Side-chain changes in a minibinder designed against FlaF

Target, the flagellar biosynthesis regulator FlaF from Alphaproteobacteria: MYNFSYAEAIDDYGRDQRAEEREAMDIVIGQLERAREMGPRSREAIEAIYNTRRLWSFFIDNLAEETNELPVEIRADLISIGIWVIKELERIRRQETDSLDALIEINIIIRDSLAR

Starting design, an 88-residue minibinder: MREEELRELREKAFEKFLKAGRKIREEKGRPPTEEEIEEIIREIAKELGIDEEFLKSLSMEELEEFLFGGEDYKAGVNAAIIAFRFAR

Modelled complex:
Amino acid sequence: MYNFSYAEAIDDYGRDQRAEEREAMDIVIGQLERAREMGPRSREAIEAIYNTRRLWSFFIDNLAEETNELPVEIRADLISIGIWVIKELERIRRQETDSLDALIEINIIIRDSLAR
Amino acid sequence: MREEELRELREKAFEKFLKAGRKIREEKGRPPTEEEIEEIIREIAKELGIDEEFLKSLSMEELEEFLFGGEDYKAGVNAAIIAFRFAR
Repeated sequence: MYNFSYAEAIDDYGRDQRAEEREAMDIVIGQLERAREMGPRSREAIEAIYNTRRLWSFFIDNLAEETNELPVEIRADLISIGIWVIKELERIRRQETDSLDALIEINIIIRDSLAR
Repeated sequence: MREEELRELREKAFEKFLKAGRKIREEKGRPPTEEEIEEIIREIAKELGIDEEFLKSLSMEELEEFLFGGEDYKAGVNAAIIAFRFAR
């Protein structure tokens, strides 16, 4: 089998940084889950949108640096996900969709990939 | 079909797509194959109650456009496919 999960490749690179990223993602996922419970126009949703956008902007900036140790294919795919996350957050902010489900599911997948 | 009804249908389809793909990853320890993605799409259409004669008239590409049309949903499906590569 030559199709490995990216999670296994990520395990080889920068474990302390991956743990910090996982912790930050865990915080924003909890905020998104609370926002889903309280509603997309709630104060909780405003906070979750703001914090999740900031986190992914930071991730994208780091992933774009030539000194980033992750393989280029993985970096490109994470940047693509981050761009989608930021656009989806804006759609919720602009009341073009009400559902936080896709944001939560995708962020959980990425969080879980960052540390065992 | 009314625009609101189509948007609601597509939102449900996208949510089901994410859950089905994640379930395959959790059960098999690997991303879904292209064939599995197509089967997911066909199952979603059935779960949403879309008429069987209408479904038989569509190619896979046409079914994908019907269920996931619109720029935002296409981007979301692509993001989900990429994200499945990260699932443990």

The site was a largely helical surface of FlaF, with a hydrophobic centre (L78, I81, W84, A102, I106 and I110) bordered by charged residues. From binder helix 1, F14 lay against target W84 and A102, L18 met target A102 and I106, and R22 formed a salt bridge with target E105. From helix 5, D72 paired with target R91, while A79, I82 and A83 covered target W84, I81 and I106, respectively. In the binder's tail, F86 sat among hydrophobic target residues, and R85, A87 and R88 joined it in contacting the target's N-terminal segment.

All structures and binding effects described here were computed, and would need confirming by experiment. Each trial was compared with the baseline, the best design up to that point.

Trial 1. R25K in helix 1 and I44V in helix 2 were together predicted to be helpful. R25 had made a hydrogen bond to target S5, which the lysine only grazed, and position 44 had no stable target contact before or after. Elsewhere, binder R22 gained contact with target I109, while L18 lost target A102 and F86 lost target I81. These contacts did not clearly explain the gain. Both changes entered the baseline.

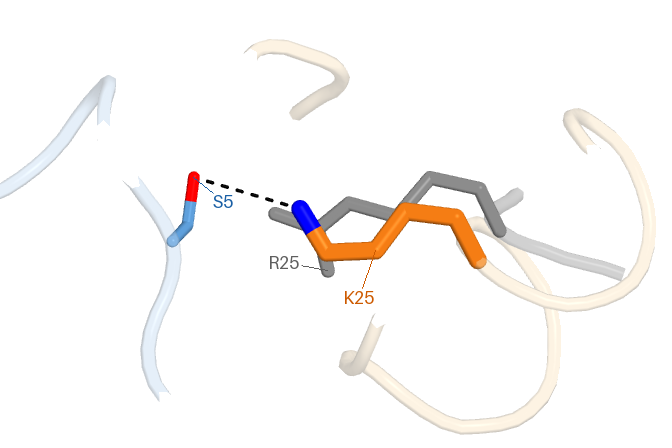
R25K near target S5, with the old side chain in gray, the new one in orange and the target in blue. These views use one predicted model apiece and draw its polar contacts as dashes; the discussion ignores those that don't recur across predictions.

Trial 2. The combination of R7K, A79Y, I82K and R88K was predicted to be very harmful, and the binder could no longer be placed reliably. R7 had been marginal to the interface, but A79 had rested on target W84 and I82 on target D77 and I81. R88 had formed a salt bridge with target D11 and hydrogen bonds to the backbone of target D112 and S113. Crowding by tyrosine at 79 was one possible cause among several.

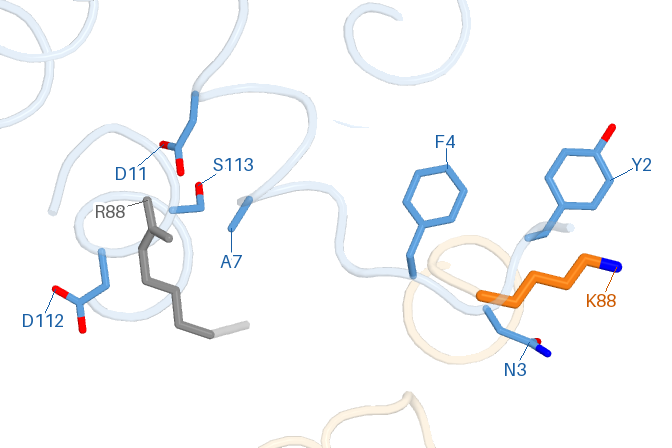
R88K overlaid on the earlier complex, near target A7, D11, D112 and S113.

Trial 3. A80P with F86Y was predicted to be strongly harmful, leaving no dependable model of the complex. A80, in helix 5, had only brushed target I106, whereas F86 had nestled among target Y6, I10, I74, L78 and I110. Proline lacks the backbone hydrogen that a helix needs and may have distorted helix 5. The tyrosine hydroxyl may also have been costly to bury among nonpolar side chains.

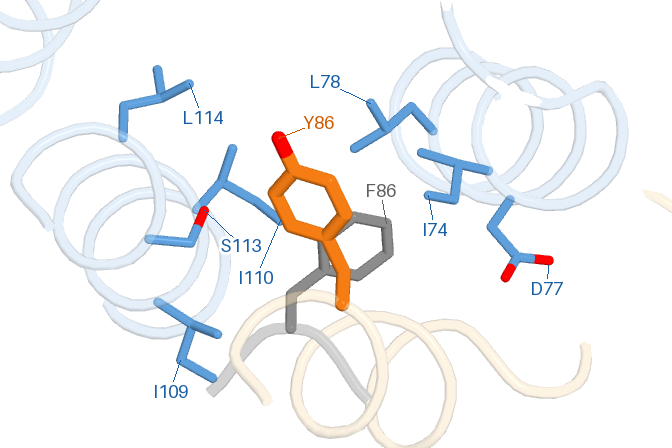
F86Y with target I74, D77, L78, I110 and S113.

Trial 4. For E11R and F86K, the predicted effect was very harmful. In helix 1, E11 had donated nothing to the hydrophobic centre but had made a hydrogen bond with target T97 and touched S99 in the same target loop. The variant's contacts could not be determined. Reversing the charge at 11 may have upset the loop contact, and lysine at 86 would have brought a charge into the mostly hydrophobic space held by phenylalanine.

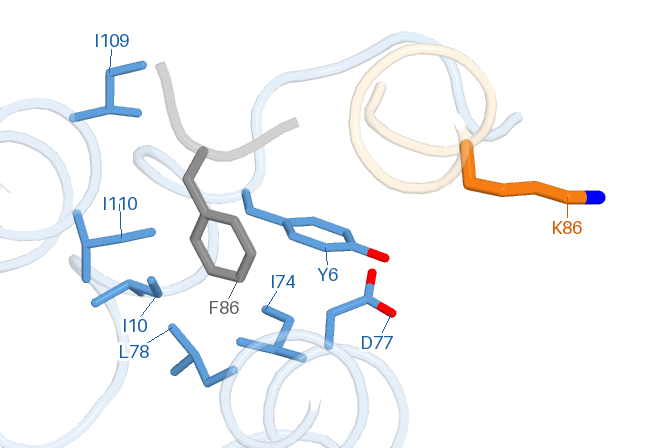
F86K overlaid on the earlier complex, among target Y6, I10, I74, L78 and I110.

Trial 5. Pairing A75N with R88Q was predicted to be severely harmful, and the binder's position became uncertain. A75, in helix 5, had lain at the edge of target W84. Neutral glutamine could not reproduce the salt bridge from R88 to target D11, which may have mattered for the tail as it was then arranged, although the two changes were not separated.

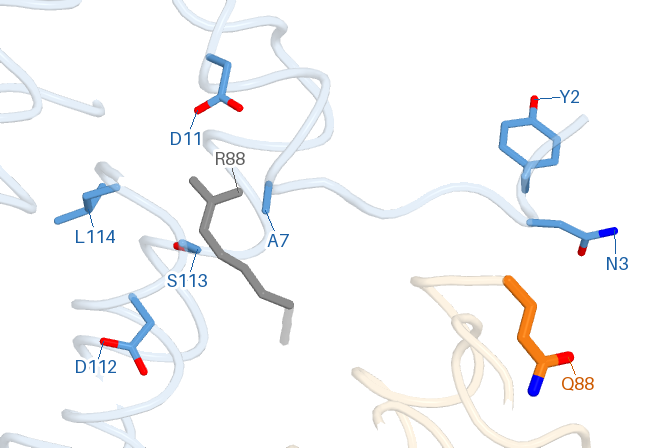
R88Q overlaid on the earlier complex, beside target A7, D11, D112 and S113.

Trial 6. A80I and A83F, both in helix 5, were predicted to be highly harmful. A80 had been close to target I106, and A83 had rested on target I109. In the variant, I80 met target I81 and F83 met target I110 and S113, but the binder shifted. R22 lost target I109, A79 lost target W84 and I82 lost target D77. The larger side chains probably made room for themselves at the expense of the existing fit.

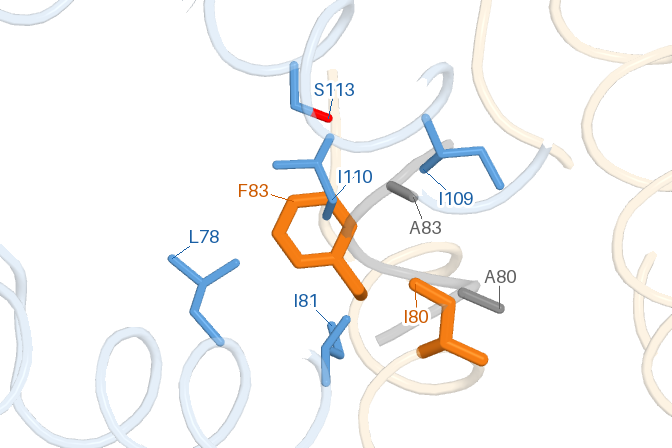
A83F and A80I near target I81, I109, I110 and S113, with the old binder overlaid on the new complex.

Trial 7. Together, E15N, R22E, G76M and R88W were predicted to be very harmful, with no credible bound arrangement. R22 had paired with target E105, so glutamate would have replaced attraction with repulsion. Methionine added bulk where G76 had skimmed target W84, and tryptophan could not keep the salt bridge from R88 to target D11. E15N removed a negative charge beside target D101, but its own effect was hidden by the others.

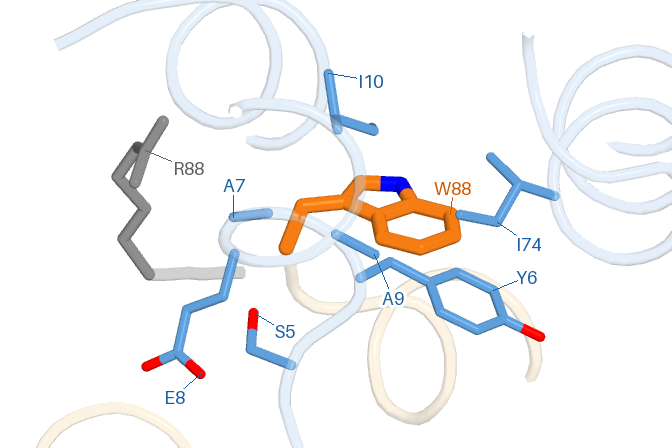
R88W overlaid on the earlier complex, near target S5, Y6, A7, I10 and I74.

Trial 8. L18A with I82L was predicted to be strongly harmful. L18 had lain against target E105 and I106, and I82 against target D77 and I81; the variant gave no trustworthy contacts. Alanine probably removed much of the hydrophobic surface at position 18. Leucine kept the size of I82 but altered its branching, which could also have spoiled the fit.

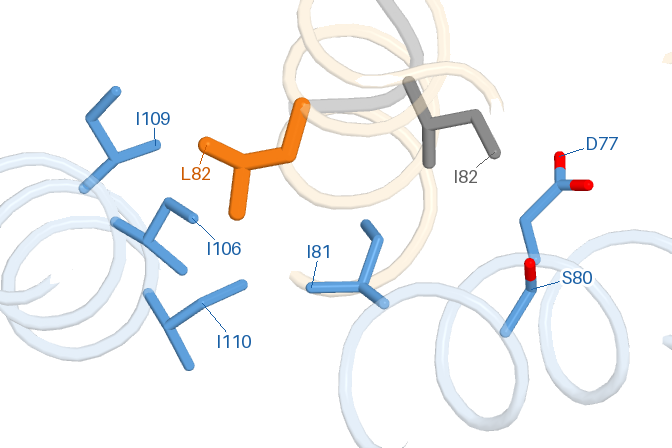
I82L with target D77, S80 and I81.

Trial 9. The combination of I82K, F86I, A87V and R88Q was predicted to be very helpful. K82 kept the contacts of I82 with target D77 and I81 and added a hydrogen bond to target S80, consistent with a side chain that has a nonpolar stem and a polar tip. I86 retained target L78 and S113 from the broader footprint of F86 and made a backbone hydrogen bond to S113. V87 lost the bond to target S5, and Q88 lay against target S113 and L114 without the former salt bridge.

Binder R85 also released target Y6, while in helix 1, L18, K19 and R22 gained target A102, E105 and I108, respectively. The binder thus appeared to trade the target's N-terminal segment for a better seat on its helices. I82K and R88Q had each appeared in a harmful set, so their value may have depended on their neighbours. All four changes were carried forward.

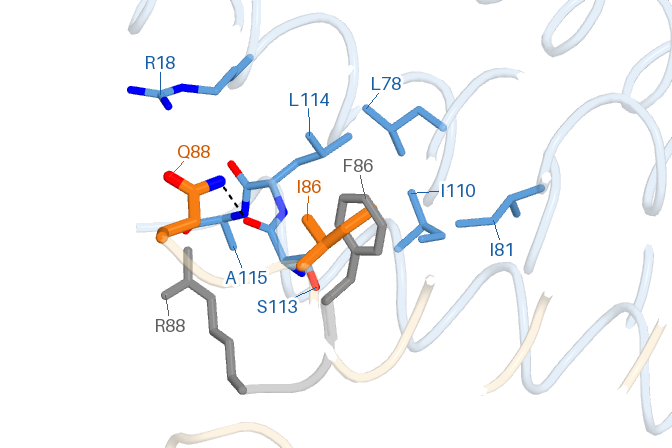
F86I and R88Q with target L78, I110, S113 and L114.

Trial 10. G70D and A75N were jointly predicted to be helpful. Loop position 70 made no lasting target contact in either form, and N75 merely brushed target W84, as A75 had. The contacts did not account for the improvement. Both changes joined the baseline, showing that A75N, part of the harmful pair in trial 5, was acceptable in this setting.

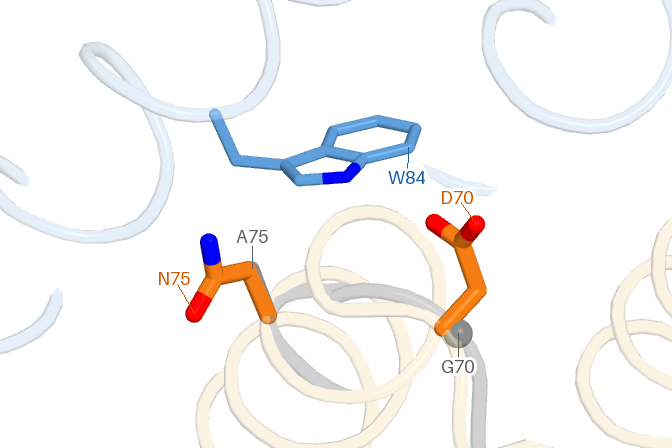
A75N and G70D with target W84.

Trial 11. For L18E, R22K, K82H and A83Y, the predicted effect was severely harmful, and the complex could not be modelled with confidence. L18 had covered target A102, E105 and I106, a likely poor setting for a negative charge. Lysine kept the charge of R22 but perhaps not its fit across target E105, I108 and I109. Histidine may have missed the bond from K82 to target S80, and tyrosine may have overfilled the space around A83.

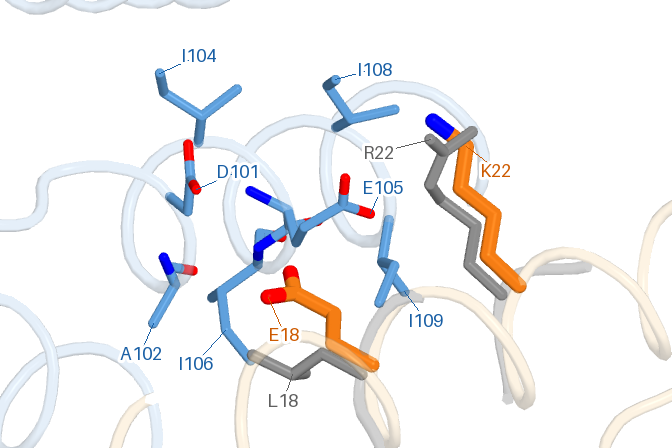
L18E and R22K overlaid on the earlier complex, near target A102, E105, I106, I108 and I109.

Trial 12. K82Y and A83I, neighbours in helix 5, were predicted to be very harmful, leaving the binding mode unresolved. A83 had been loosely ringed by target I81, I106, I109, I110 and S113. Isoleucine matched that largely hydrophobic setting in chemistry but was possibly too large. Tyrosine also replaced the flexible, positive K82 beside target D77 and S80 with a rigid, neutral ring.

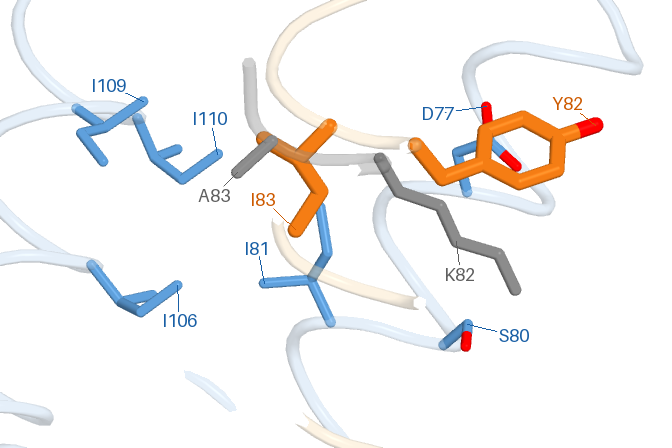
K82Y and A83I overlaid on the earlier complex, with target D77, S80, I81, I106 and I110.

Trial 13. The set K19S, E26L, K82R and A83E was predicted to be highly harmful, and no reliable placement emerged. In helix 1, serine shortened a side chain that had touched target E105, while leucine removed a like charge near target D112. Arginine preserved the charge at 82 but changed the shape of its tip. A plausible liability was glutamate at 83, which would have faced a cluster of target isoleucines.

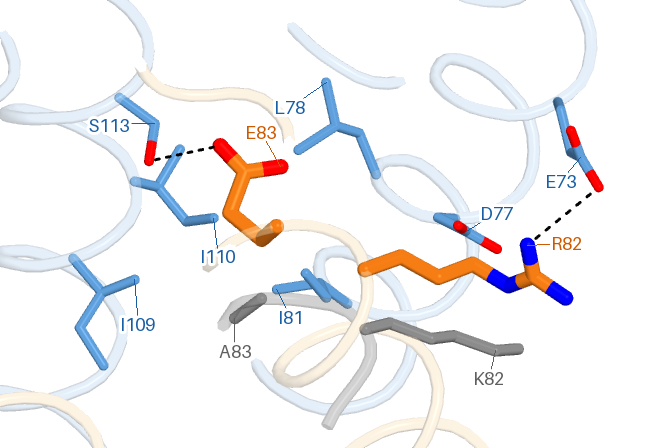
A83E and K82R with target D77, I81, I109, I110 and S113.

Trial 14. K19R, G76Y, A79I and A83Y were predicted to be strongly harmful as a group. Each new side chain nevertheless found partners. R19 added a salt bridge to target E105, Y76 lay on target W84, I79 exchanged target W84 for D77, and Y83 reached target L78, I110 and S113. However, the binder moved, E11 and E15 lost their hydrogen bonds to target T97 and S99, and F14 lost target A102. As in trial 6, added bulk on helix 5 seemed to displace the wider interface.

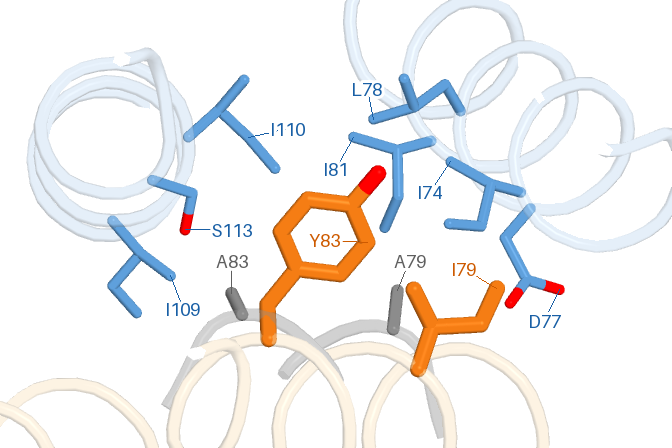
A83Y and A79I near target D77, L78, I81, I110 and S113, with the old binder overlaid on the new complex.

Trial 15. Combining L18H with F84Y was predicted to be very harmful, with the bound structure left in doubt. L18 had contacted target A102, E105 and I106, and F84, in helix 5, had leaned on target I109. Both changes introduced polar atoms at largely nonpolar contacts, so either could have contributed.

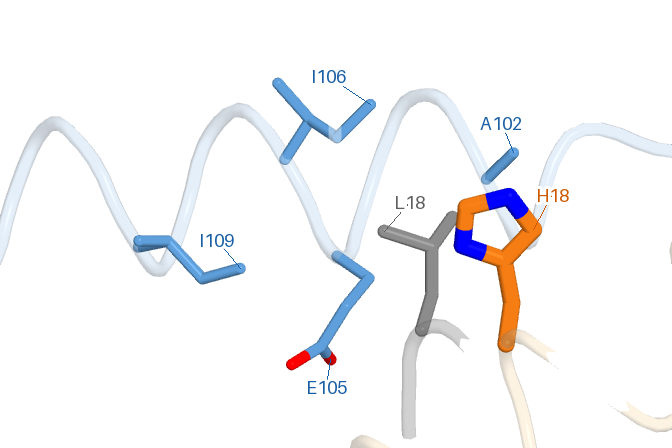
L18H with target A102, E105, I106 and I109.

Trial 16. E15M with K82G was predicted to be severely harmful. Methionine removed the like charge beside target D101 and spread onto target A102 and E105, but gave up the hydrogen bond to target S99. Glycine lost the hold of K82 on target S80 and I81 and scarcely reached D77. That loss, perhaps with a less stable helix 5, may have outweighed any benefit from the added contacts.

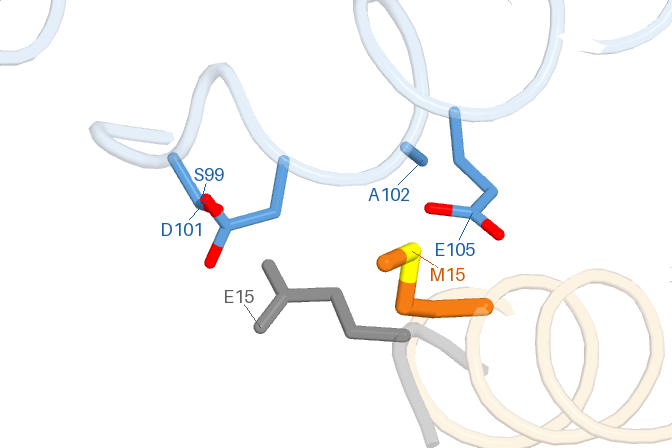
E15M with target S99, D101, A102 and E105.

Trial 17. For E15A and Q88D, the predicted effect was very harmful. Alanine still touched target D101 but could not bond to target S99. Q88 had only light contacts in this baseline, whereas D88 formed a salt bridge with target R116. Binder K82 gained a salt bridge to target D77 and D72 a backbone hydrogen bond to target W84, but K82 left target S80 and A79 left W84. The new charge pairs apparently did not compensate for the contacts lost.

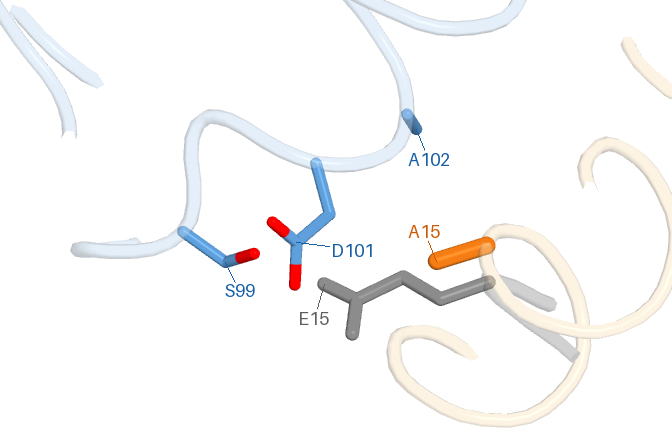
E15A with target S99, D101 and A102.

Trial 18. R22Y and K25F, both in helix 1, were predicted to be highly harmful, and the binder had no well-defined position. R22 had paired with target E105 while lying across target I108 and I109, and K25 now made a hydrogen bond to target S113 in the baseline. The aromatic replacements probably forfeited those polar interactions, and they removed two positive charges facing an acidic edge of the site.

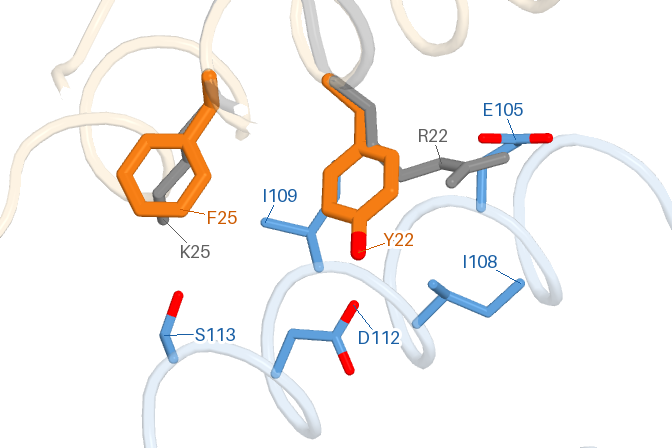
R22Y and K25F overlaid on the earlier complex, near target E105, I108, I109, D112 and S113.

Trial 19. E15N with Q88Y was predicted to be harmless, performing about as well as the baseline. Asparagine lost both the hydrogen bond to target S99 and the like charge near target D101, effects that may have cancelled. Y88 reached target R18, L70 and L114, where Q88 had made little contact of any kind, while binder A79 lost target I81. With no clear gain, the changes were not kept.

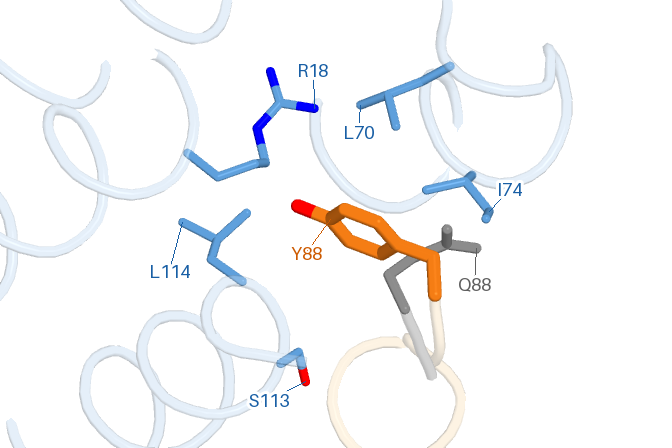
Q88Y with target R18, L70, I74, S113 and L114.

The best design was the baseline established in trial 10, carrying R25K, I44V, G70D, A75N, I82K, F86I, A87V and R88Q. It was predicted to be far better than the starting design, and its interface was modelled with confidence.

Final design: MREEELRELREKAFEKFLKAGRKIKEEKGRPPTEEEIEEIIREVAKELGIDEEFLKSLSMEELEEFLFGDEDYKNGVNAAIKAFRIVQ

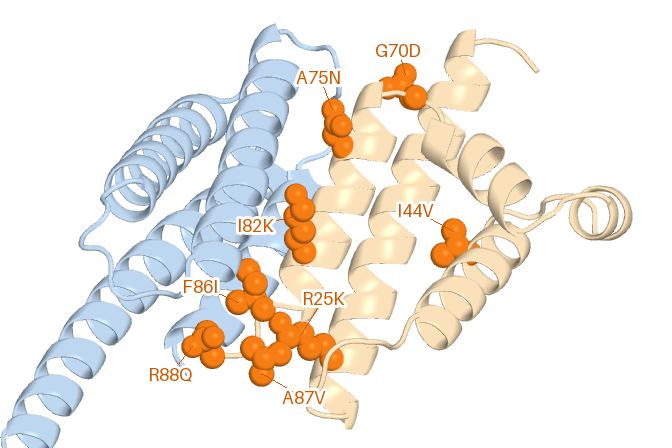
The final complex, with the target in pale blue, the binder in pale orange and the side chains that differ from the start as orange spheres.

Overall, the predictions favored a binder that seated helices 1 and 5 on the helical surface of FlaF, without needing its N-terminal segment. Because every trial combined changes, the preferences at single positions remained inferences. On helix 1, they favored hydrophobic F14 and L18 over target W84, A102 and I106, and arginine at 22 to pair with target E105 while covering I108 and I109. Polar residues at 11, 15 and 25 supplied flanking hydrogen bonds, although the one at 15 was dispensable in one setting. On helix 5 and the tail, the favored design had an acid at 72 facing target R91, lysine at 82 reaching target S80, and nonpolar F84 and I86 against target I109 and L78.

The predictions also favored keeping binder positions 76, 79, 80 and 83 small, since every set that enlarged one of them was harmful. They argued against shrinking L18, placing polar groups at 18 or 86, and replacing R22 or K82. New contacts or salt bridges alone were a poor guide, as several variants gained them and still fared much worse.